The site on this archaeal 5'-deoxynucleotidase posed a problem of mixed chemistry. Exposed aromatic and aliphatic side chains lay among acidic and basic ones, so a binder had to cover greasy patches without burying charges that lacked a partner. All structures and outcomes here came from computational prediction, and none from an assay.

Target sequence: MNIEADDEEERERLHKCLRLKKVVRAGWTRFPIENPESVAAHSWGMALTALLTCPPELDREKVITLALIHDLAEVIVGDITPFDGVSKEDKRVQEEQALAKILGNHPRSDELQSMWQEFEDRTTPEGEFVSDLDKLDMGLQAEIYEQDFNLNLDEFTISSHRLVKNPNLASLLKTF

Starting design, a 65-residue minibinder with three helices: MKKLSEEEIKEEVSKLLEGSSEKNEKFLKKAFEVFKKFVAEYYGFDGLTGESIEEALDFLDWYLS

The two are predicted to dock like this:
């Protein structure tokens, strides 16, 4: 491979992004779940679900892009919880700065940051759909962990039912 | 510190679950027990005066995410 300044910068960016595979989803660490999923695994699950469930009136490429990047900042800031001493407002600022740092002067940097803001603000139907995918993935993953580890994770399923607004997505969650 | 009665918690949690995609009796009972436990624990901390049940439950949702 011919490594020039642009190639080296892209290589470094990809190294940073791919470390998302090592960022553990913090919500699972409270339970005896061996090798809990990474944020990258969660983002992949959302993208796969988007591929299978995105309705034709939505921009599927945009939905899948959002699924893949929505938590990318966590490679720098981690999966911030309410017990980390950070307000929701400060969390958002830290994530905005982290995403901007990761993307730098990549040709799609402004586009991807704008799409991320749409997700955070729920200003488009695609952003709303991805928000639902995020909470659906949590609930479905909890069902899998309940089976694999013989646990009671009802609080995740209950939260997903409360937060997923799209009825076609919510119908995929287990019932009680 | 304000301690909410079980009936006050139940009433507020029921209102917050009106928009839930699941509404059967078993779901509502489990949701009440989860929320009651968290809300009671949350209001047991010093410095939580004046917070609503809705705020406590939004905190829980963030905690789970």

Each candidate made replacements in the parent sequence, meaning the best binder up to that point, and was compared with it.

## Candidate 1: positions 22, 26 and 27

After Glu22→His, Lys26→Met and Phe27→Ser, the binder was predicted to bind more loosely. In the parent, Glu22 had rested against target His161, Lys26 against target Phe176, and Phe27 against both and target Ile158. The candidate could not be placed reliably. Losing the aromatic ring was a plausible cause, though the replacements were not separated.

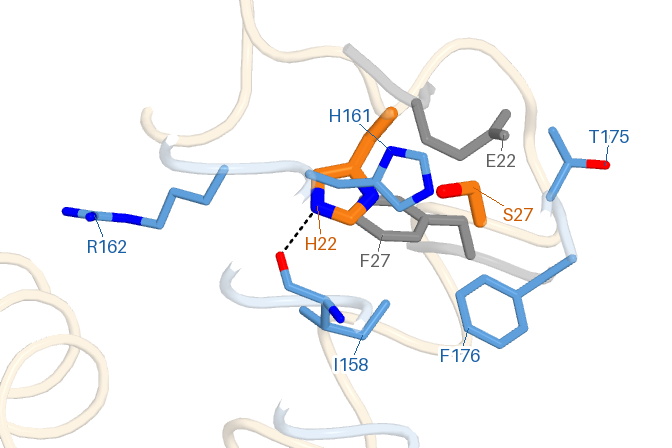
Glu22→His and Phe27→Ser near target Ile158, His161 and Phe176, with old side chains gray, new ones orange and target residues blue. Throughout, dashed lines are the polar contacts of just the one model drawn; the text goes by what most predictions agree on, which may be fewer bonds.

## Candidate 2: positions 61 and 65

Introduced together, Asp61→Asn and Ser65→Asp were a predicted setback for binding. Binder Asp61 had formed a salt bridge with target Arg162 and a hydrogen bond with target Ser159, while binder Ser65 had hydrogen-bonded to target Lys135. No dependable pose emerged. Neutral asparagine could not have kept the salt bridge, which may have mattered.

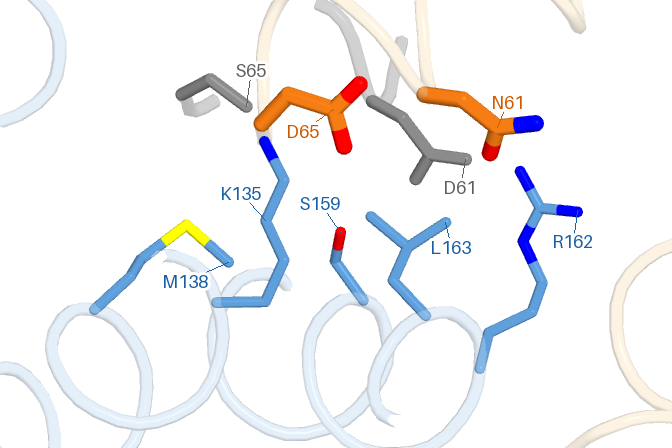
Asp61→Asn and Ser65→Asp, laid onto the parent's pose, near target Lys135, Ser159 and Arg162.

## Candidate 3: positions 20 and 59

Once Ser20→Ala and Phe59→Asp were made, the binder was expected to grip more tightly. Ala20 gave up a hydrogen bond to the backbone of target His161, and Asp59 kept contact with target Pro82 but left target Phe83. Binder Tyr43 now met that phenylalanine, and binder Leu57 met target Arg162, so repacking may have outweighed the losses. Both replacements were carried forward.

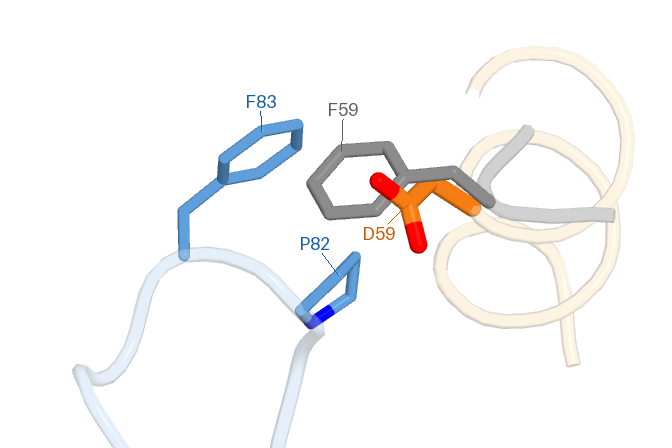
Phe59→Asp beside target Pro82 and Phe83.

## Candidate 4: positions 17 and 41

With Leu17→Glu and Glu41→Leu, modelled binding weakened. Leu17 had lain against target Arg162, but glutamate made no lasting contact despite its complementary charge. Position 41, in helix 2, went from grazing target Arg30 to grazing target Phe83. New hydrogen bonds elsewhere apparently did not offset the loss of binder Asp58's salt bridge to target Arg162 and binder Tyr43's contact with target Phe83.

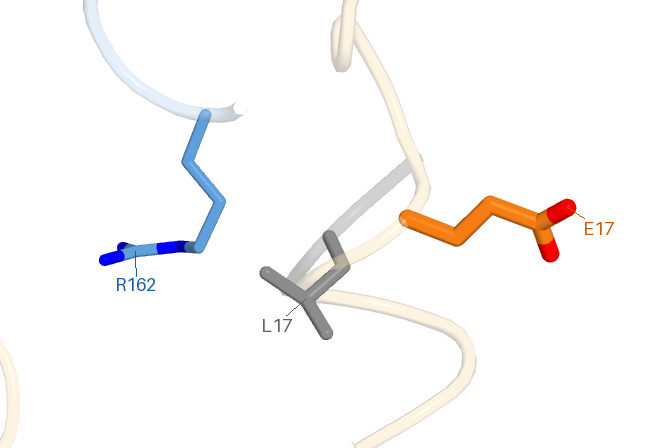
Leu17→Glu near target Arg162.

## Candidate 5: positions 42, 60 and 64

The combination of Tyr42→Phe, Leu60→Met and Leu64→Asn was a predicted improvement. Phe42 added target Arg30 to the existing contact with target Phe83, and Met60 settled closer against target Glu155. Asn64, near the end of helix 3, preserved leucine's packing with target Glu155 and Phe156 while hydrogen-bonding to target Arg30, Glu155 and Ser159. An amide seemed suited to that polar spot, although credit could not be divided. All three entered the parent sequence.

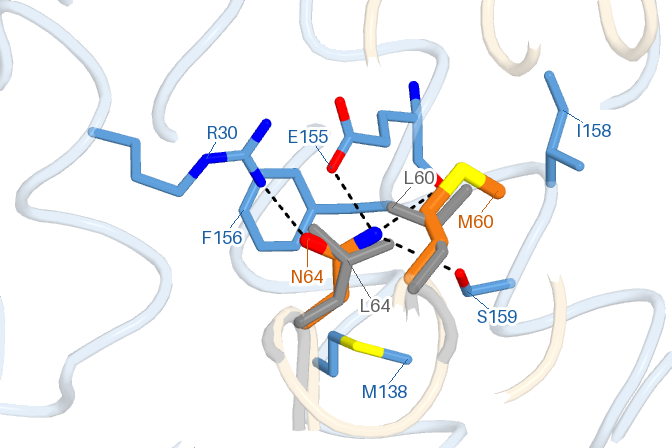
Leu60→Met and Leu64→Asn among target Arg30, Glu155, Phe156 and Ser159.

## Candidate 6: positions 24 and 42

Once Asn24→Tyr and Phe42→Val were made, the predicted grip was far looser. The binder's loop residue Asn24 had only brushed target Phe176, whereas Phe42 had covered target Arg30 and Phe83. The candidate's pose was too uncertain to interpret, but short, branched valine would probably have struggled to span those side chains.

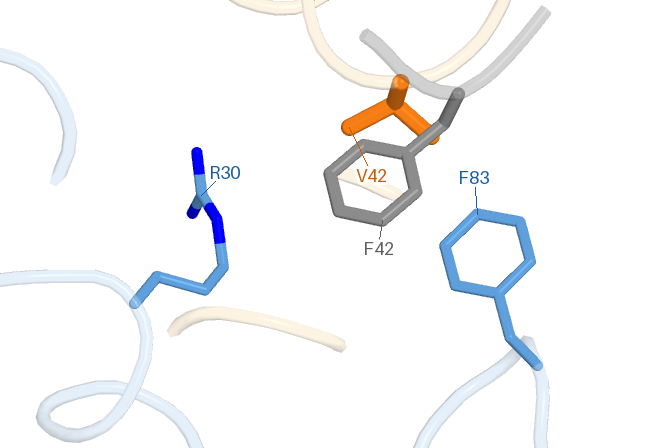
Phe42→Val near target Arg30 and Phe83.

## Candidate 7: positions 41 and 42

After Glu41→Gln and Phe42→Leu, the binder was predicted to bind more loosely. By now the parent's Glu41 formed a salt bridge with target Arg30, which glutamine merely skimmed. Leu42 retained target Phe83 but lost the arginine. Both replacements thus withdrew from a guanidinium group, which generally pairs well with carboxylates and aromatic faces.

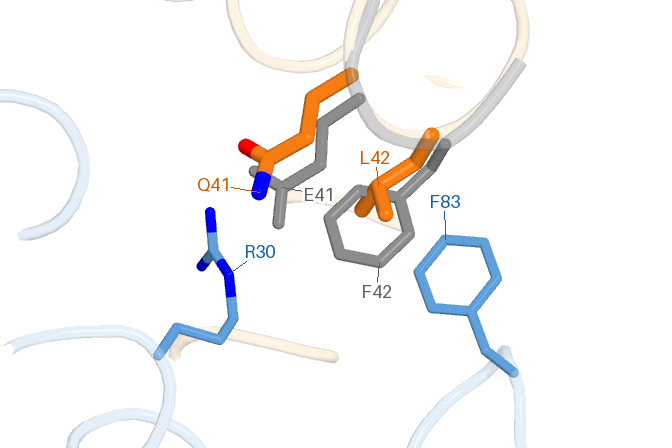
Glu41→Gln and Phe42→Leu beside target Arg30 and Phe83.

## Candidate 8: positions 34 and 41

Val34→Met with Glu41→Gln was a large setback for computed binding. The salt bridge to target Arg30 disappeared again. Met34, in helix 2, kept valine's contacts with target Glu155 and Ile158 but lost target Asp154, and binder Asn64 lost its hydrogen bond to the backbone of target Glu155. The longer side chain may have crowded the facing helix.

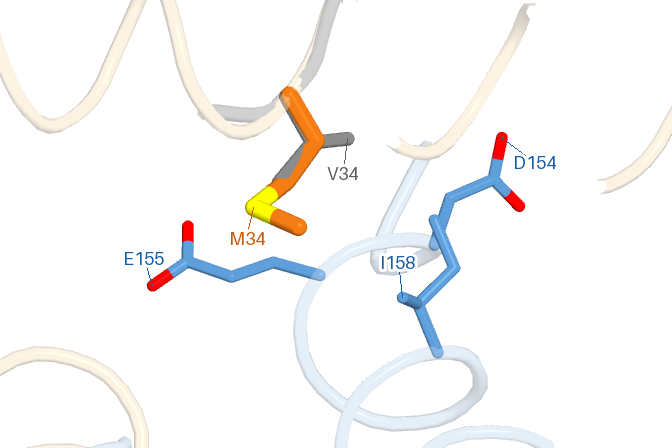
Val34→Met facing target Asp154, Glu155 and Ile158.

## Candidate 9: positions 57 and 58

With Leu57→Lys and Asp58→Glu in helix 3, the binder was expected to grip much more loosely. Lysine put a like charge where leucine had leaned on target Arg162, and scarcely reached it. The longer Glu58 switched its salt bridge from that arginine to target Lys88, suggesting that these ion pairs were not interchangeable.

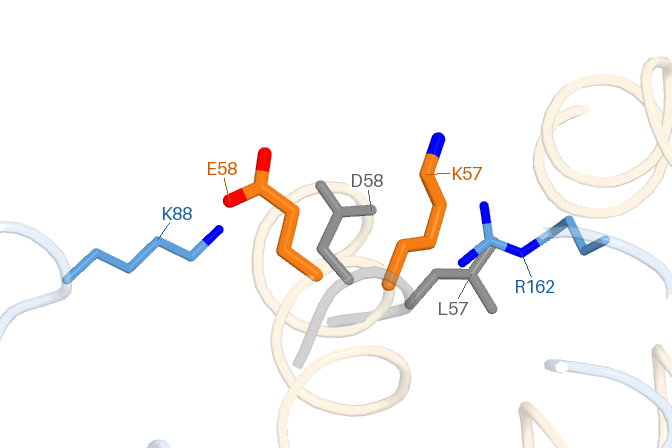
Leu57→Lys and Asp58→Glu with target Lys88 and Arg162.

## Candidate 10: positions 38 and 57

After Phe38→Tyr and Leu57→His, predicted binding was far weaker. Tyr38 kept the contacts with target Arg30 and Phe83, and His57 added a hydrogen bond to its packing with target Arg162, so local contacts did not explain the result. Further along helix 3, however, binder Asp61 lost packing with target Ser159, and binder Asn64 lost its hydrogen bond to that serine.

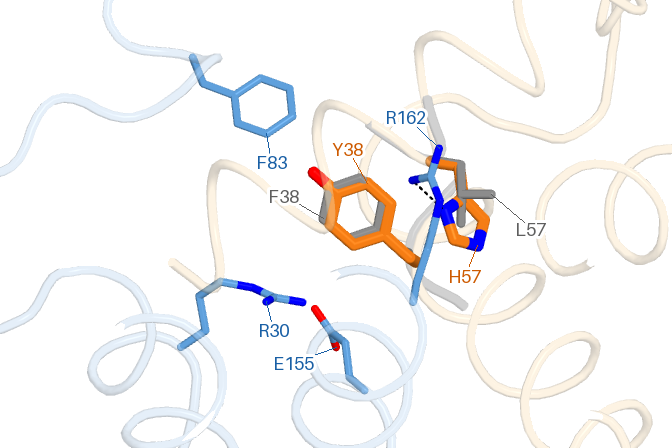
Phe38→Tyr and Leu57→His with target Arg30, Phe83 and Arg162.

## Candidate 11: positions 24 and 41

Introduced together, Asn24→Ile and Glu41→Arg were a major predicted setback. Ile24 lost the faint contact with target Phe176, while Arg41 put a positive charge close to target Arg30, presumably turning attraction into repulsion. Binder Ser21 also lost its hydrogen bonds to the backbone of target His161.

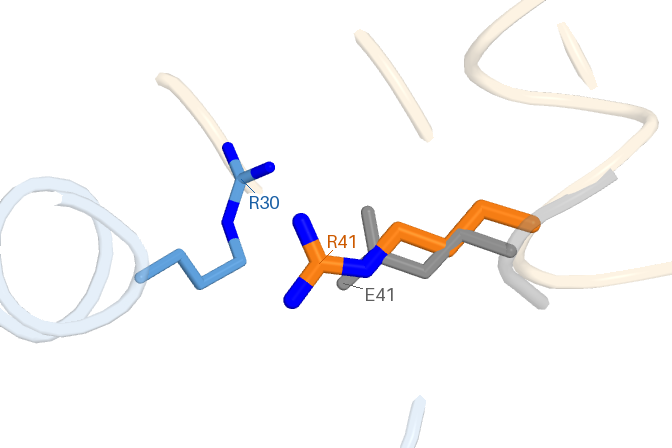
Glu41→Arg near target Arg30.

## Candidate 12: positions 27 and 41

Once Phe27→Ile and Glu41→Leu were made, the modelled grip loosened sharply. Isoleucine only skirted target Ile158, His161 and Phe176, where phenylalanine had fitted closely, and Leu41 could not form the salt bridge to target Arg30. The neighboring binder loop also lost contacts with target His161. Hydrophobicity alone seemed insufficient at position 27.

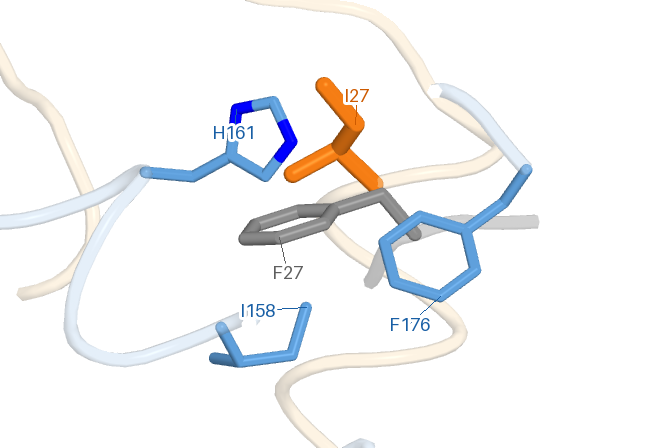
Phe27→Ile among target Ile158, His161 and Phe176.

## Candidate 13: positions 17 and 57

After Leu17→Arg and Leu57→Val, the binder was predicted to bind far more loosely. Both leucines had flanked target Arg162. Arg17 made no persistent contact, the shorter Val57 hardly reached, and binder Asp58 traded that arginine for target Lys88. The nonpolar flanks may have helped hold the arginine in place for its salt bridge.

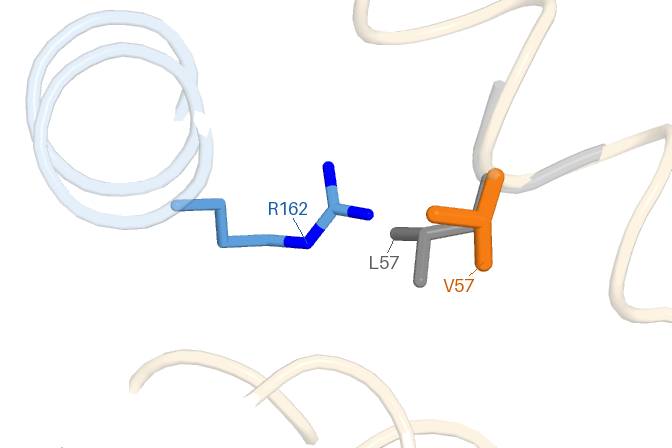
Leu57→Val beside target Arg162.

## Candidate 14: positions 34 and 57

Val34→Ala with Leu57→Tyr was a predicted improvement. Tyr57 maintained contact with target Arg162, offering a broad ring that could suit a guanidinium group. Ala34 retained only target Glu155, and binder Asn24 gained a hydrogen bond to the backbone of target Phe176. Binder Asn64 lost the same hydrogen bonds as in candidate 10, so their loss was not decisive alone. A smaller residue at 34 may have eased the fit, though neither replacement was isolated. Both were carried forward.

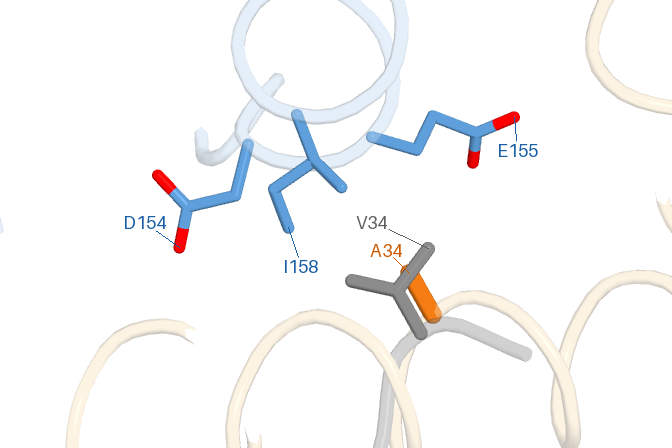
Val34→Ala facing target Asp154, Glu155 and Ile158.

## Candidate 15: positions 20 and 58

With Ala20→Leu and Asp58→Glu, the expected grip was much looser. Leu20 pressed against target Arg162, which alanine had only grazed, but neighboring binder Ser21 lost its hydrogen bonds to target His161. Glu58 dropped the salt bridge to target Arg162 and found no stable partner. Added bulk may have displaced the loop.

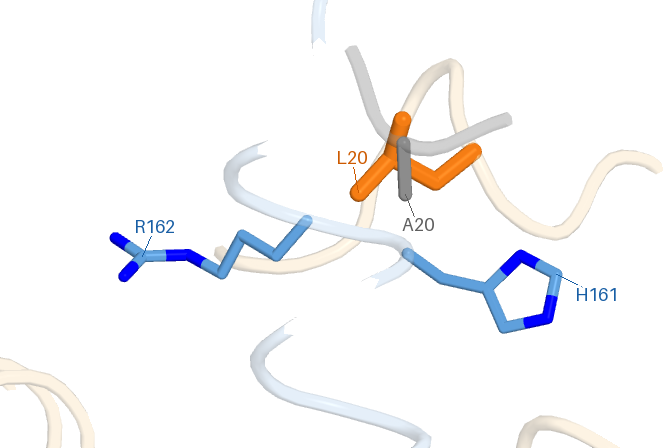
Ala20→Leu near target His161 and Arg162.

## Candidate 16: positions 24, 30 and 40

After Asn24→Ser, Lys30→His and Ala40→Lys, the binder was predicted to bind about as before. His30 exchanged lysine's salt bridge with target Asp154 for a hydrogen bond and still touched target Phe176. Ser24 lost the bond to that phenylalanine's backbone, but binder Glu22 gained one, perhaps compensating. Position 40 stayed clear of the target, and the parent sequence was retained.

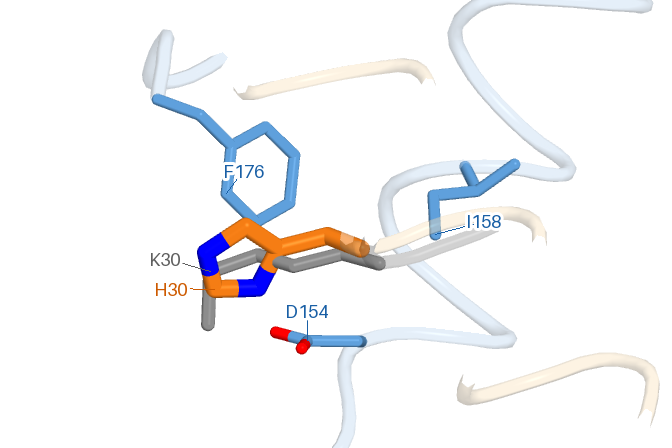
Lys30→His near target Asp154, Ile158 and Phe176.

## What the predictions favored

The best design was candidate 14, carrying Ser20→Ala, Val34→Ala, Tyr42→Phe, Leu57→Tyr, Phe59→Asp, Leu60→Met and Leu64→Asn. It had a confidently modelled interface and was predicted to bind far better than the starting design.

Final sequence: MKKLSEEEIKEEVSKLLEGASEKNEKFLKKAFEAFKKFVAEFYGFDGLTGESIEEAYDDMDWYNS

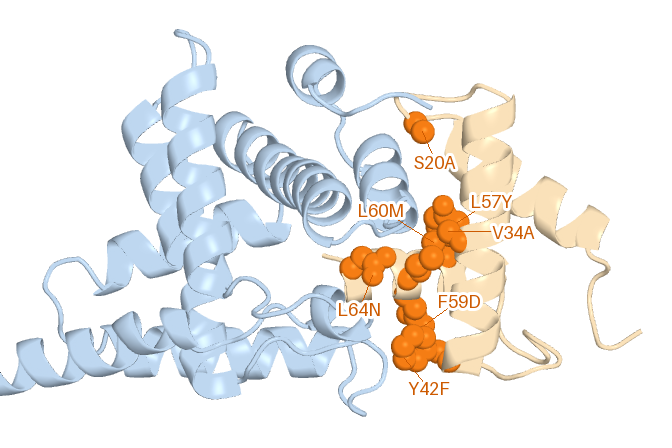
The final complex, with the target pale blue, the binder pale orange and side chains that differ from the start as orange spheres.

Because replacements always came in groups, the preferences at individual positions remained inferences. Around target Arg162, the predictions favored binder aspartates at 58 and 61, leucine at 17, and tyrosine or leucine at 57. Around target Arg30 and Phe83, they favored binder glutamate at 41, phenylalanines at 38 and 42, and a hydrogen-bonding asparagine at 64.

Binder Phe27 suited the patch formed by target Ile158, His161 and Phe176, with Ser21 bonding alongside and small residues favored at binder positions 20 and 34. Binder Trp62 and Tyr63 covered the loop around target Pro82 but were never varied.

The predictions argued against removing or reversing the charge at binder position 41, lengthening Asp58, putting charges at 17 or 57, and giving up the rings at 27 and 42. Above all, they favored surrounding each of these two target arginines with both an acidic partner and a nonpolar surface.